Biochemist: The target is bacterial outer membrane protein P6: MSERYGPTLAVQPSRPSAYILYFETGGNVLTAESTVALKALRTEIAERPASEVLVIGHTDRVGSVDGNDKLSLKRAELIRGVLIESGVDAGKLETIGRGERDPLVPTADEVDEPRNRRVEINVR

The starting binder is a nanobody: QVQLQESGGGLVQAGGSLRLSCAASGSSSRIFQAGWYRQAPGKQREFVAISIGPLIFLAGSVKGRFTISRDNAKNTVYLQMNSLEPEDTAVYYCNVDVNGRQYWGQGTQVTVSA

Predicted structure:
């Protein structure tokens, strides 16, 4: 190890990362496939503990707009709690609920769409 | 070292219920992630349920029938299994993550008769 000589002047800024976690209908149950994304997210947080993190909750269009506004925020807040336990400073976390307004897959009203039941996490 | 003790398995008729428990000892660190896996004769081990903080992940084959929960004061993880089917027959294994390390129990047999 070295060495006071050796550090490169080519310090590169951290690249932003984006993760998506998908939820089953309602509550706090995620799809089995989302375990991979969550593991990757928690690993990045452990490697970059000073990261700023934005958590955005979404729903499909089943149910009322007001109900989905609340559900999307609840989803984001559940993820916030996991990220704090994974080492993110609460002051560097922001949570937003977008309800059904920003679908990943556009649908008609009242269409069940698993790809829209999600939380997006941006790590900077 | 963390040691895991599963319990609650046994023989039950189809449509019945069982509650599996997995008690962790040998560590004062709280459990943040825990799960249940199962292996039927002649098949590969498969994921059943995982809890990470308040989040729950369920295999498609058990959604609506199984629930995972934790009691952190007792360092114990539970799997509530309802509406059991013969296809749920397997050895069920508890898995926990403590300080980034994975630990496995020795398994408990669940047998569901028609």
């Amino acid at each position: 190890m070295s060495e006071r000589y050796g550090p490169t002047l080519a310090v590169q800024p951290s690249r932003p990362s984006a993760y998506i976690l998908y939820f089953e209908t309602g509550g706090n149950v995620l799809t089995a496939e989302s375990t991979v994304a969550l593991k990757a997210l928690r690993t990045e947080i452990a490697e970059r503990p000073a990261s700023e993190v934005l958590v955005i909750g979404h729903t499909d269009r089943v149910g009322s707009v007001d109900g989905n506004d609340k559900l999307s925020l609840k989803r984001a807040e559940l993820i916030r709690g996991v990220l704090i336990e994974s080492g993110v400073d609460a002051g560097k976390l922001e949570t937003i609920g977008r309800g059904e307004r920003d679908p990943l897959v556009p649908t008609a009203d009242e269409v069940d769409e698993p790809r829209n039941r999600r939380v997006e996490i941006n790590v900077r | 070292q963390v040691q895991l003790q599963e319990s609650g398995g046994g023989l039950v008729q189809a449509g019945g219920s069982l509650r599996l428990s997995c008690a962790a000892s040998g560590s004062s660190s709280r459990i943040f992630q825990a799960g249940w896996y199962r292996q039927a004769p002649g098949k590969q081990r498969e994921f059943v349920a995982i809890s990470i903080g308040p989040l729950i992940f369920l295999a498609g084959s058990v959604k609506g029938r199984f629930t995972i929960s934790r009691d952190n004061a007792k360092n114990t993880v539970y799997l509530q299994m309802n509406s059991l089917e013969p296809e749920d027959t397997a050895v069920y294994y508890c898995n926990v993550d403590v300080n980034g390390r994975q630990y496995w129990g020795q398994g408990t047999q669940v047998t569901v008769s028609a």

How does it sit?

Structural biologist: All structures and binding outcomes here are computed, not measured. Numbering runs sequentially along each chain. The binder's CDR2 loop lies against the target's Asn28–Leu30 loop and neighbouring helices, with backbone hydrogen bonds from binder residues 54 and 56. Binder Phe47 touches target Ala32, while binder Arg30 and Lys63 form salt bridges with target Glu85 and Glu24.

Biochemist: Round one mutates the binder's isoleucine 50 to threonine, leucine 58 to tyrosine and aspartate 97 to glutamate. Only Leu58 touches the target, grazing Val29 and Leu30. Stronger or weaker?

Structural biologist: Much stronger, the predictions say, making this the running best. Tyr58 rests on target Val29, Glu97 just reaches target Arg42, and Thr50 makes no steady contact. Longer reach may help, but no mutation can take sole credit.

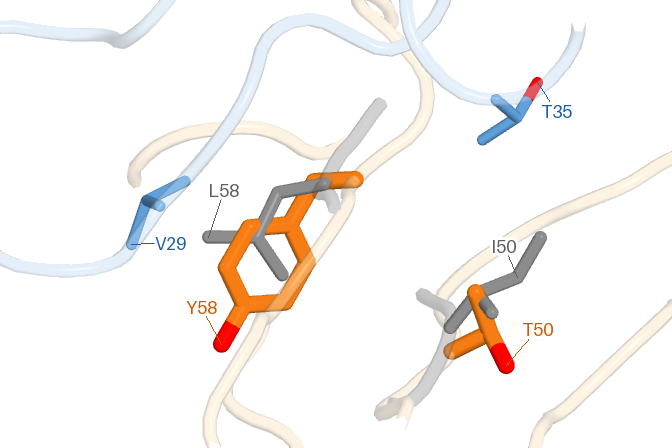
Leucine 58 to tyrosine and isoleucine 50 to threonine near target Val29 and Thr35, with old side chains gray, new ones orange and target residues blue. Only one of the repeated predictions is pictured each time, with dashes for its possible hydrogen bonds; a bond that most other predictions lack is treated as absent in the text.

Biochemist: How do arginine 30 to histidine, phenylalanine 32 to aspartate and alanine 59 to serine affect recognition? Arg30 pairs with target Glu85, Phe32 contacts target Arg42, Val82 and Glu85, and Ala59 has no steady partner.

Structural biologist: Predicted recognition suffers badly, with no reliable docking. Losing a salt bridge and putting an acid near Glu85 could both contribute.

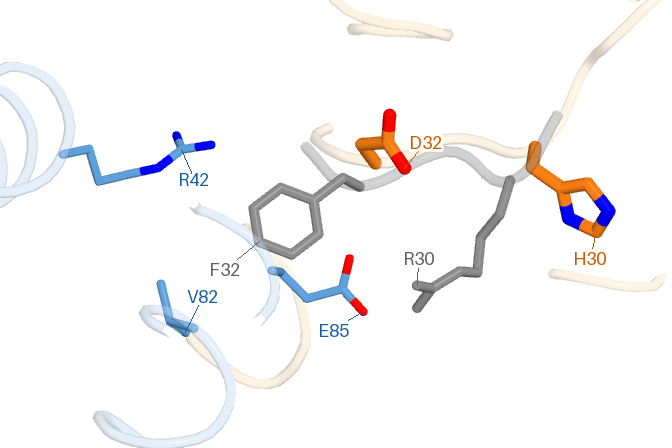
Phenylalanine 32 to aspartate and arginine 30 to histidine, overlaid on the earlier pose by target Arg42, Val82 and Glu85.

Biochemist: Your verdict on glutamate 97 to leucine, in CDR3, where the acid brushes target Arg42?

Structural biologist: Very unfavourable; predicted binding drops and the placement becomes uncertain. Despite the light contact, negative charge probably matters beside that arginine.

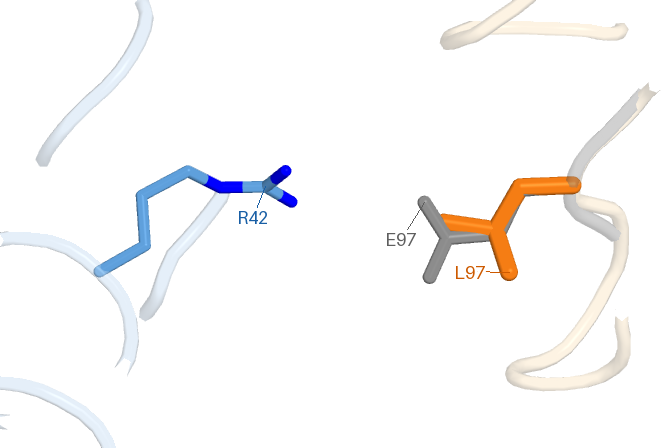
Glutamate 97 to leucine, overlaid on the earlier pose by target Arg42.

Biochemist: Leucine 55 to tyrosine with alanine 59 to threonine: gain, loss or wash? Leu55 nestles against target Leu30, Ile79 and Val82; Ala59 sits free.

Structural biologist: A large predicted loss, with no dependable complex. Tyrosine may be too bulky and polar for that hydrophobic patch, though Thr59 could share the blame.

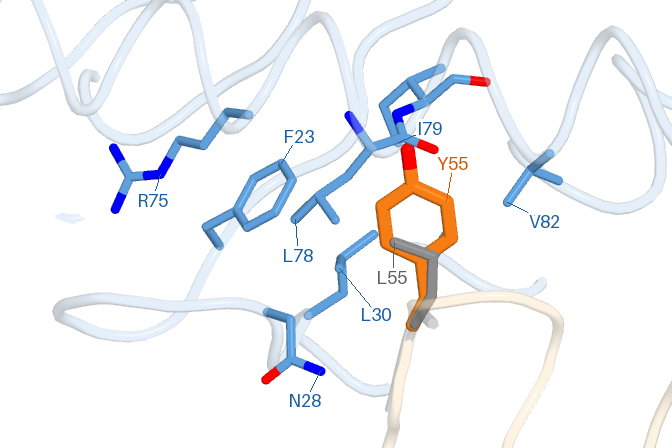
Leucine 55 to tyrosine, overlaid on the earlier pose among target Leu30, Leu78, Ile79 and Val82.

Biochemist: Phe57 lies against target Leu30, Ser34, Thr35 and Leu38. Does phenylalanine 57 to tryptophan improve on the running best?

Structural biologist: No, it is a long step backward in the predictions, and no convincing arrangement emerges. The space likely fits one ring better than two fused ones.

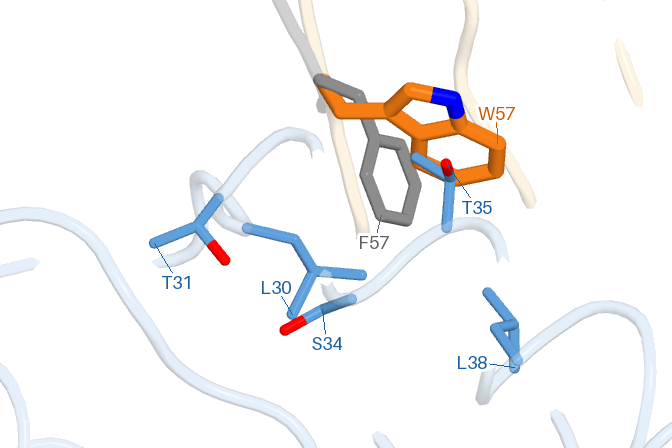
Phenylalanine 57 to tryptophan beside target Leu30, Ser34, Thr35 and Leu38.

Biochemist: Is phenylalanine 57 to tyrosine, in that same space, expected to raise affinity alongside tyrosine 58 to tryptophan, over target Val29?

Structural biologist: No, a steep decrease is expected, and the docking is unresolved. Either an added hydroxyl at 57 or extra bulk at 58 might be responsible.

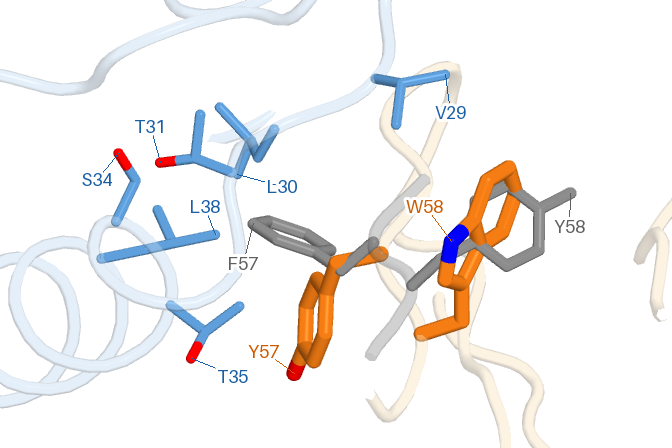
Phenylalanine 57 to tyrosine and tyrosine 58 to tryptophan near target Val29, Leu30 and Thr35.

Biochemist: Ile56 hydrogen-bonds backbone to backbone with target Asn28 and Leu30, and touches Val29. Is isoleucine 56 to leucine a stronger or weaker candidate?

Structural biologist: Stronger, it seems from the modelling, and it becomes the running best. Leu56 keeps those contacts and also leans on Asn28. Branching further from the backbone probably improves the fit.

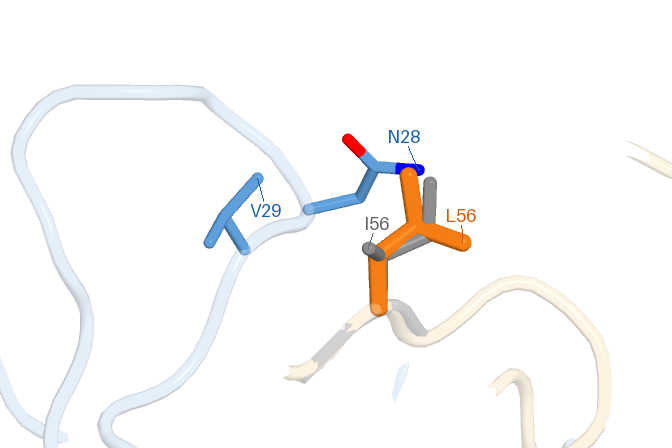
Isoleucine 56 to leucine beside target Asn28 and Val29.

Biochemist: What do proline 54 to valine and glycine 100 to phenylalanine do for recognition? Pro54's backbone bonds to target Asn28 and its ring meets Leu78 and Val82; Gly100 has no steady contact.

Structural biologist: Predicted recognition improves, so both carry forward. Val54 keeps only the backbone bond, while Phe100 covers target Arg42 and Ala46. Target Lys39 gains a hydrogen bond from binder Gln33 and a salt bridge from Glu97. Binder Phe32 leaves target Val82 and Glu85, and Phe57 trades target Leu38 for Ala32. The new ring may help anchor CDR3, but the mutations arrive together.

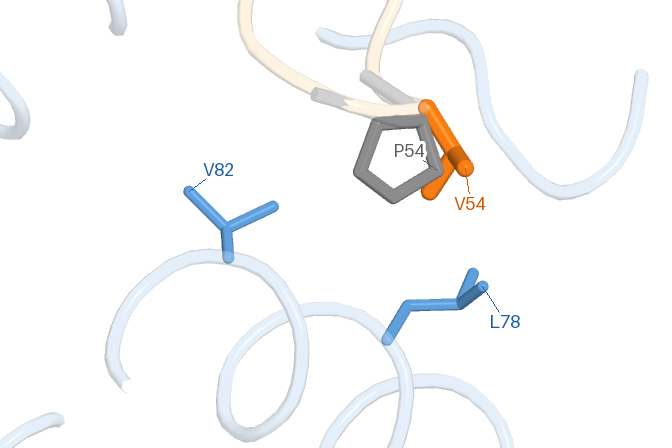
Proline 54 to valine near target Leu78 and Val82.

Biochemist: Your verdict on isoleucine 52 to lysine with phenylalanine 100 to leucine? Ile52 touches target Leu38; Phe100 covers Arg42 and Ala46.

Structural biologist: Strongly unfavourable for predicted binding, with no trustworthy placement. A positive charge against Leu38, near target Lys39, looks costly, as might losing the ring.

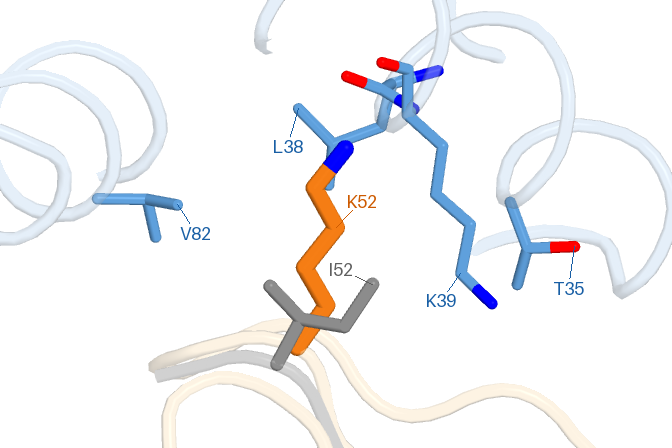
Isoleucine 52 to lysine, overlaid on the earlier pose by target Leu38 and Lys39.

Biochemist: Phenylalanine 100 to glutamine alone, over target Arg42 and Ala46: gain, loss or wash?

Structural biologist: A predicted loss. Gln100 finds no steady partner, and both bonds to target Lys39 disappear. That suggests the ring also holds neighbouring binder residues in position.

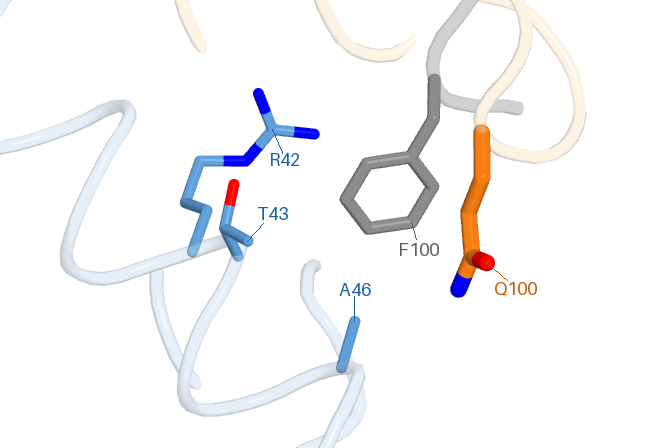
Phenylalanine 100 to glutamine near target Arg42, Thr43 and Ala46.

Biochemist: Do leucine 56 to tyrosine, phenylalanine 100 to histidine and glutamine 102 to threonine beat the running best? The old side chains meet target Asn28, the Arg42–Ala46 patch and, faintly, Lys39, respectively.

Structural biologist: No, they are predicted to fall far behind. Tyr56 retains leucine's contacts, but His100 and Thr102 make no steady ones, and the Lys39 bonds vanish again. Polar side chains seem to suit 100 poorly, though that may not explain the whole drop.

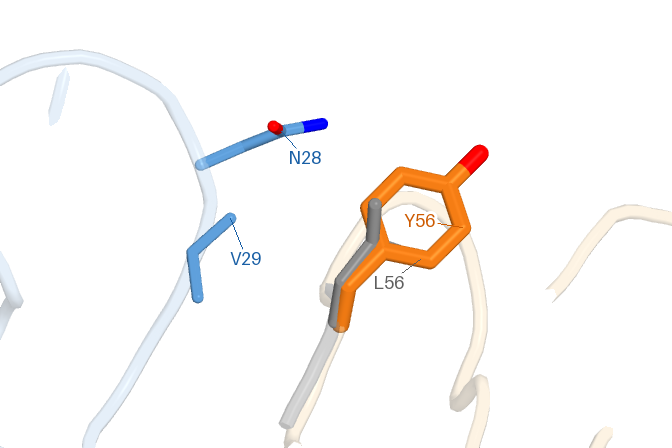
Leucine 56 to tyrosine beside target Asn28 and Val29.

Biochemist: Should affinity rise with phenylalanine 32 to isoleucine, leucine 55 to isoleucine and leucine 56 to phenylalanine? Phe32 now meets target Lys39 and Arg42, Leu55 the Leu30–Ile79–Val82 patch, and Leu56 Asn28 and Leu30.

Structural biologist: No, a sharp fall is expected, without a credible pose. All three stay hydrophobic, so shape probably matters, but the culprit is unclear.

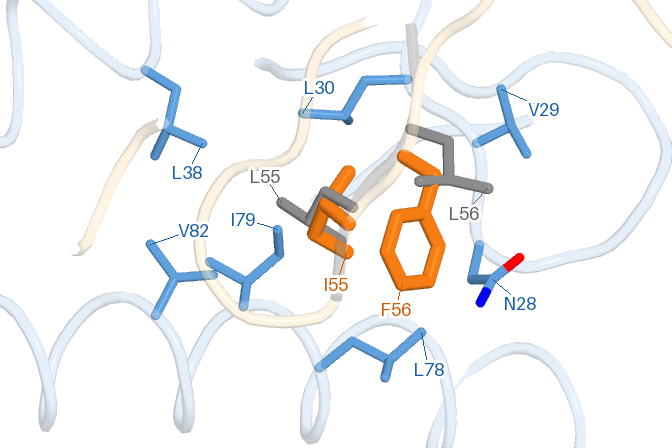
Leucine 55 to isoleucine and leucine 56 to phenylalanine near target Asn28, Leu30, Ile79 and Val82.

Biochemist: Binder Ser28, in CDR1, has no steady target contact. Is serine 28 to aspartate stronger or weaker?

Structural biologist: Neither; it is predicted to be about equivalent. The aspartate finds no partner either, and the running best keeps serine.

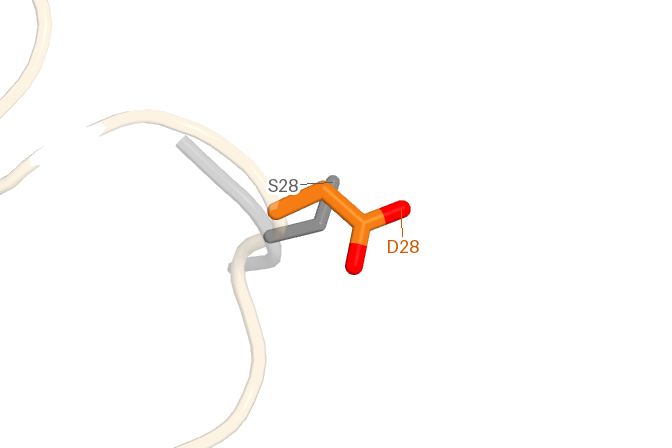
Serine 28 to aspartate, with no target residue close enough to draw.

Biochemist: How does recognition respond to leucine 56 to phenylalanine with phenylalanine 57 to tryptophan? Leu56 bonds to target Asn28 and Leu30; Phe57 contacts Leu30, Ala32, Ser34 and Thr35.

Structural biologist: It suffers heavily in the predictions. Trp57 hydrogen-bonds to the target's Leu30 backbone, but Phe56 merely skims Val29, and the backbone bonds from 54 and 56 are gone. The added bulk apparently pries the loops apart.

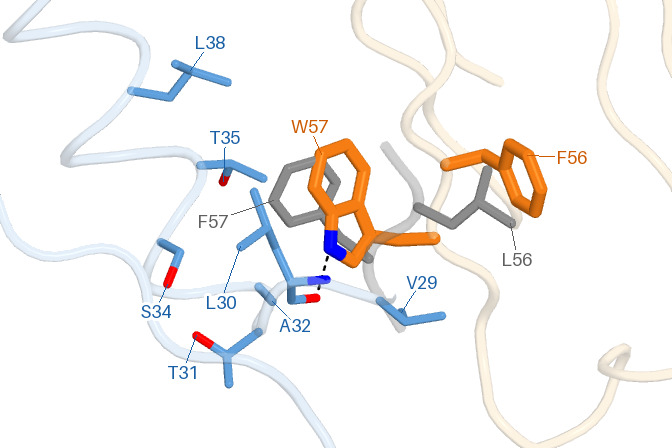
Phenylalanine 57 to tryptophan and leucine 56 to phenylalanine near target Val29, Leu30 and Thr35.

Biochemist: Your verdict on valine 54 to threonine with tyrosine 58 to lysine? Val54 bonds to target Asn28; Tyr58 rests on Val29.

Structural biologist: Very unfavourable, as modelled. Thr54 loses that bond and only brushes target Leu78. Lys58 still reaches Val29, but binder Leu56 stops packing against Asn28. More polar side chains may unsettle CDR2.

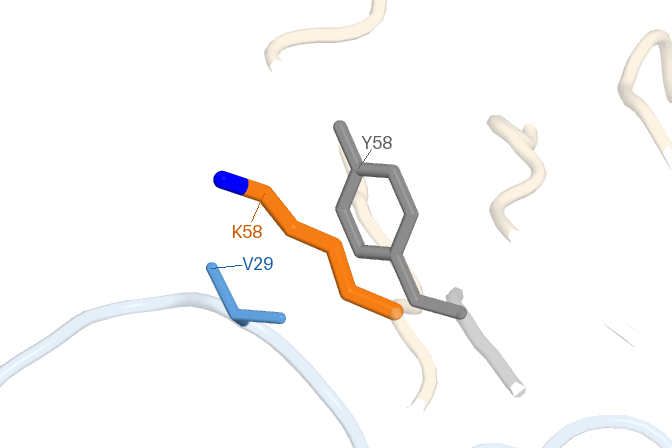
Tyrosine 58 to lysine beside target Val29.

Biochemist: Phenylalanine 32 to leucine with phenylalanine 57 to tyrosine: gain, loss or wash? The rings sit against target Lys39 and Arg42, and Leu30, Ala32, Ser34 and Thr35, respectively.

Structural biologist: A large predicted loss. Leu32 contacts target Arg42, Glu85 and Ser86, Tyr57 slides off Leu30 toward Thr31, and both Lys39 bonds break. Either mutation could be shifting the interface.

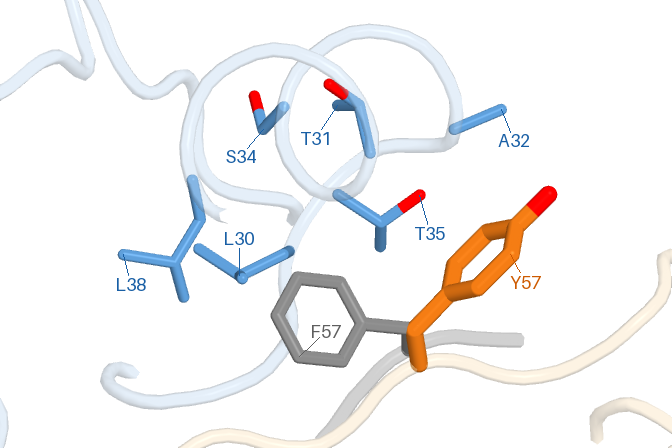
Phenylalanine 57 to tyrosine near target Leu30, Thr31, Ala32 and Thr35.

Biochemist: Which design comes out best?

Structural biologist: The round eight design, carrying Thr50, Val54, Leu56, Tyr58, Glu97 and Phe100. Its interface is confidently modelled, and its predicted binding far exceeds the start's.

Its sequence is: QVQLQESGGGLVQAGGSLRLSCAASGSSSRIFQAGWYRQAPGKQREFVATSIGVLLFYAGSVKGRFTISRDNAKNTVYLQMNSLEPEDTAVYYCNVEVNFRQYWGQGTQVTVSA

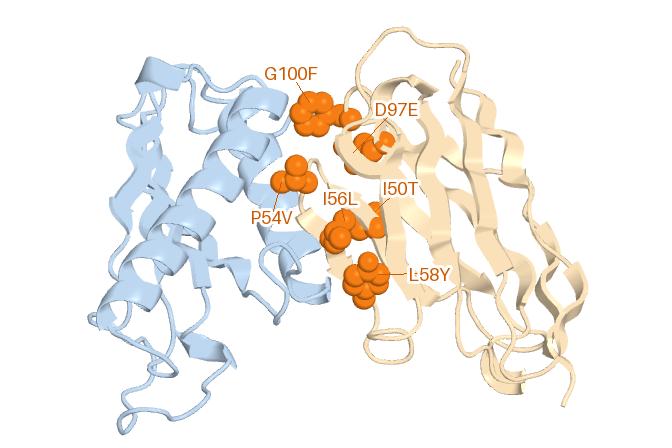
The whole final complex, target pale blue and binder pale orange, with side chains that differ from the start as orange spheres.

Biochemist: So what does this target want?

Structural biologist: The predictions favour a closely fitted hydrophobic CDR2. Binder Val54 and Leu56 hydrogen-bond through their backbones to the target's Asn28–Leu30 loop, with leucine preferred over isoleucine at 56. Binder Ile52, Leu55, Phe57 and Tyr58 cover target Leu38, Ile79 and Val82, Leu30, and Val29, respectively.

Around target Lys39 and Arg42, they favour an acid at binder 97, Gln33 as a hydrogen-bond partner, and phenylalanines at 32 and 100. Binder Phe47 and Lys63 keep their contacts with target Ala32 and Glu24.

Single mutations argue against tryptophan at 57, leucine at 97 and glutamine at 100. Combined mutations suggest, less firmly, avoiding aromatics at 55 and 56, tyrosine at 57, lysine at 52 or 58, threonine at 54, and loss of the ring at 32.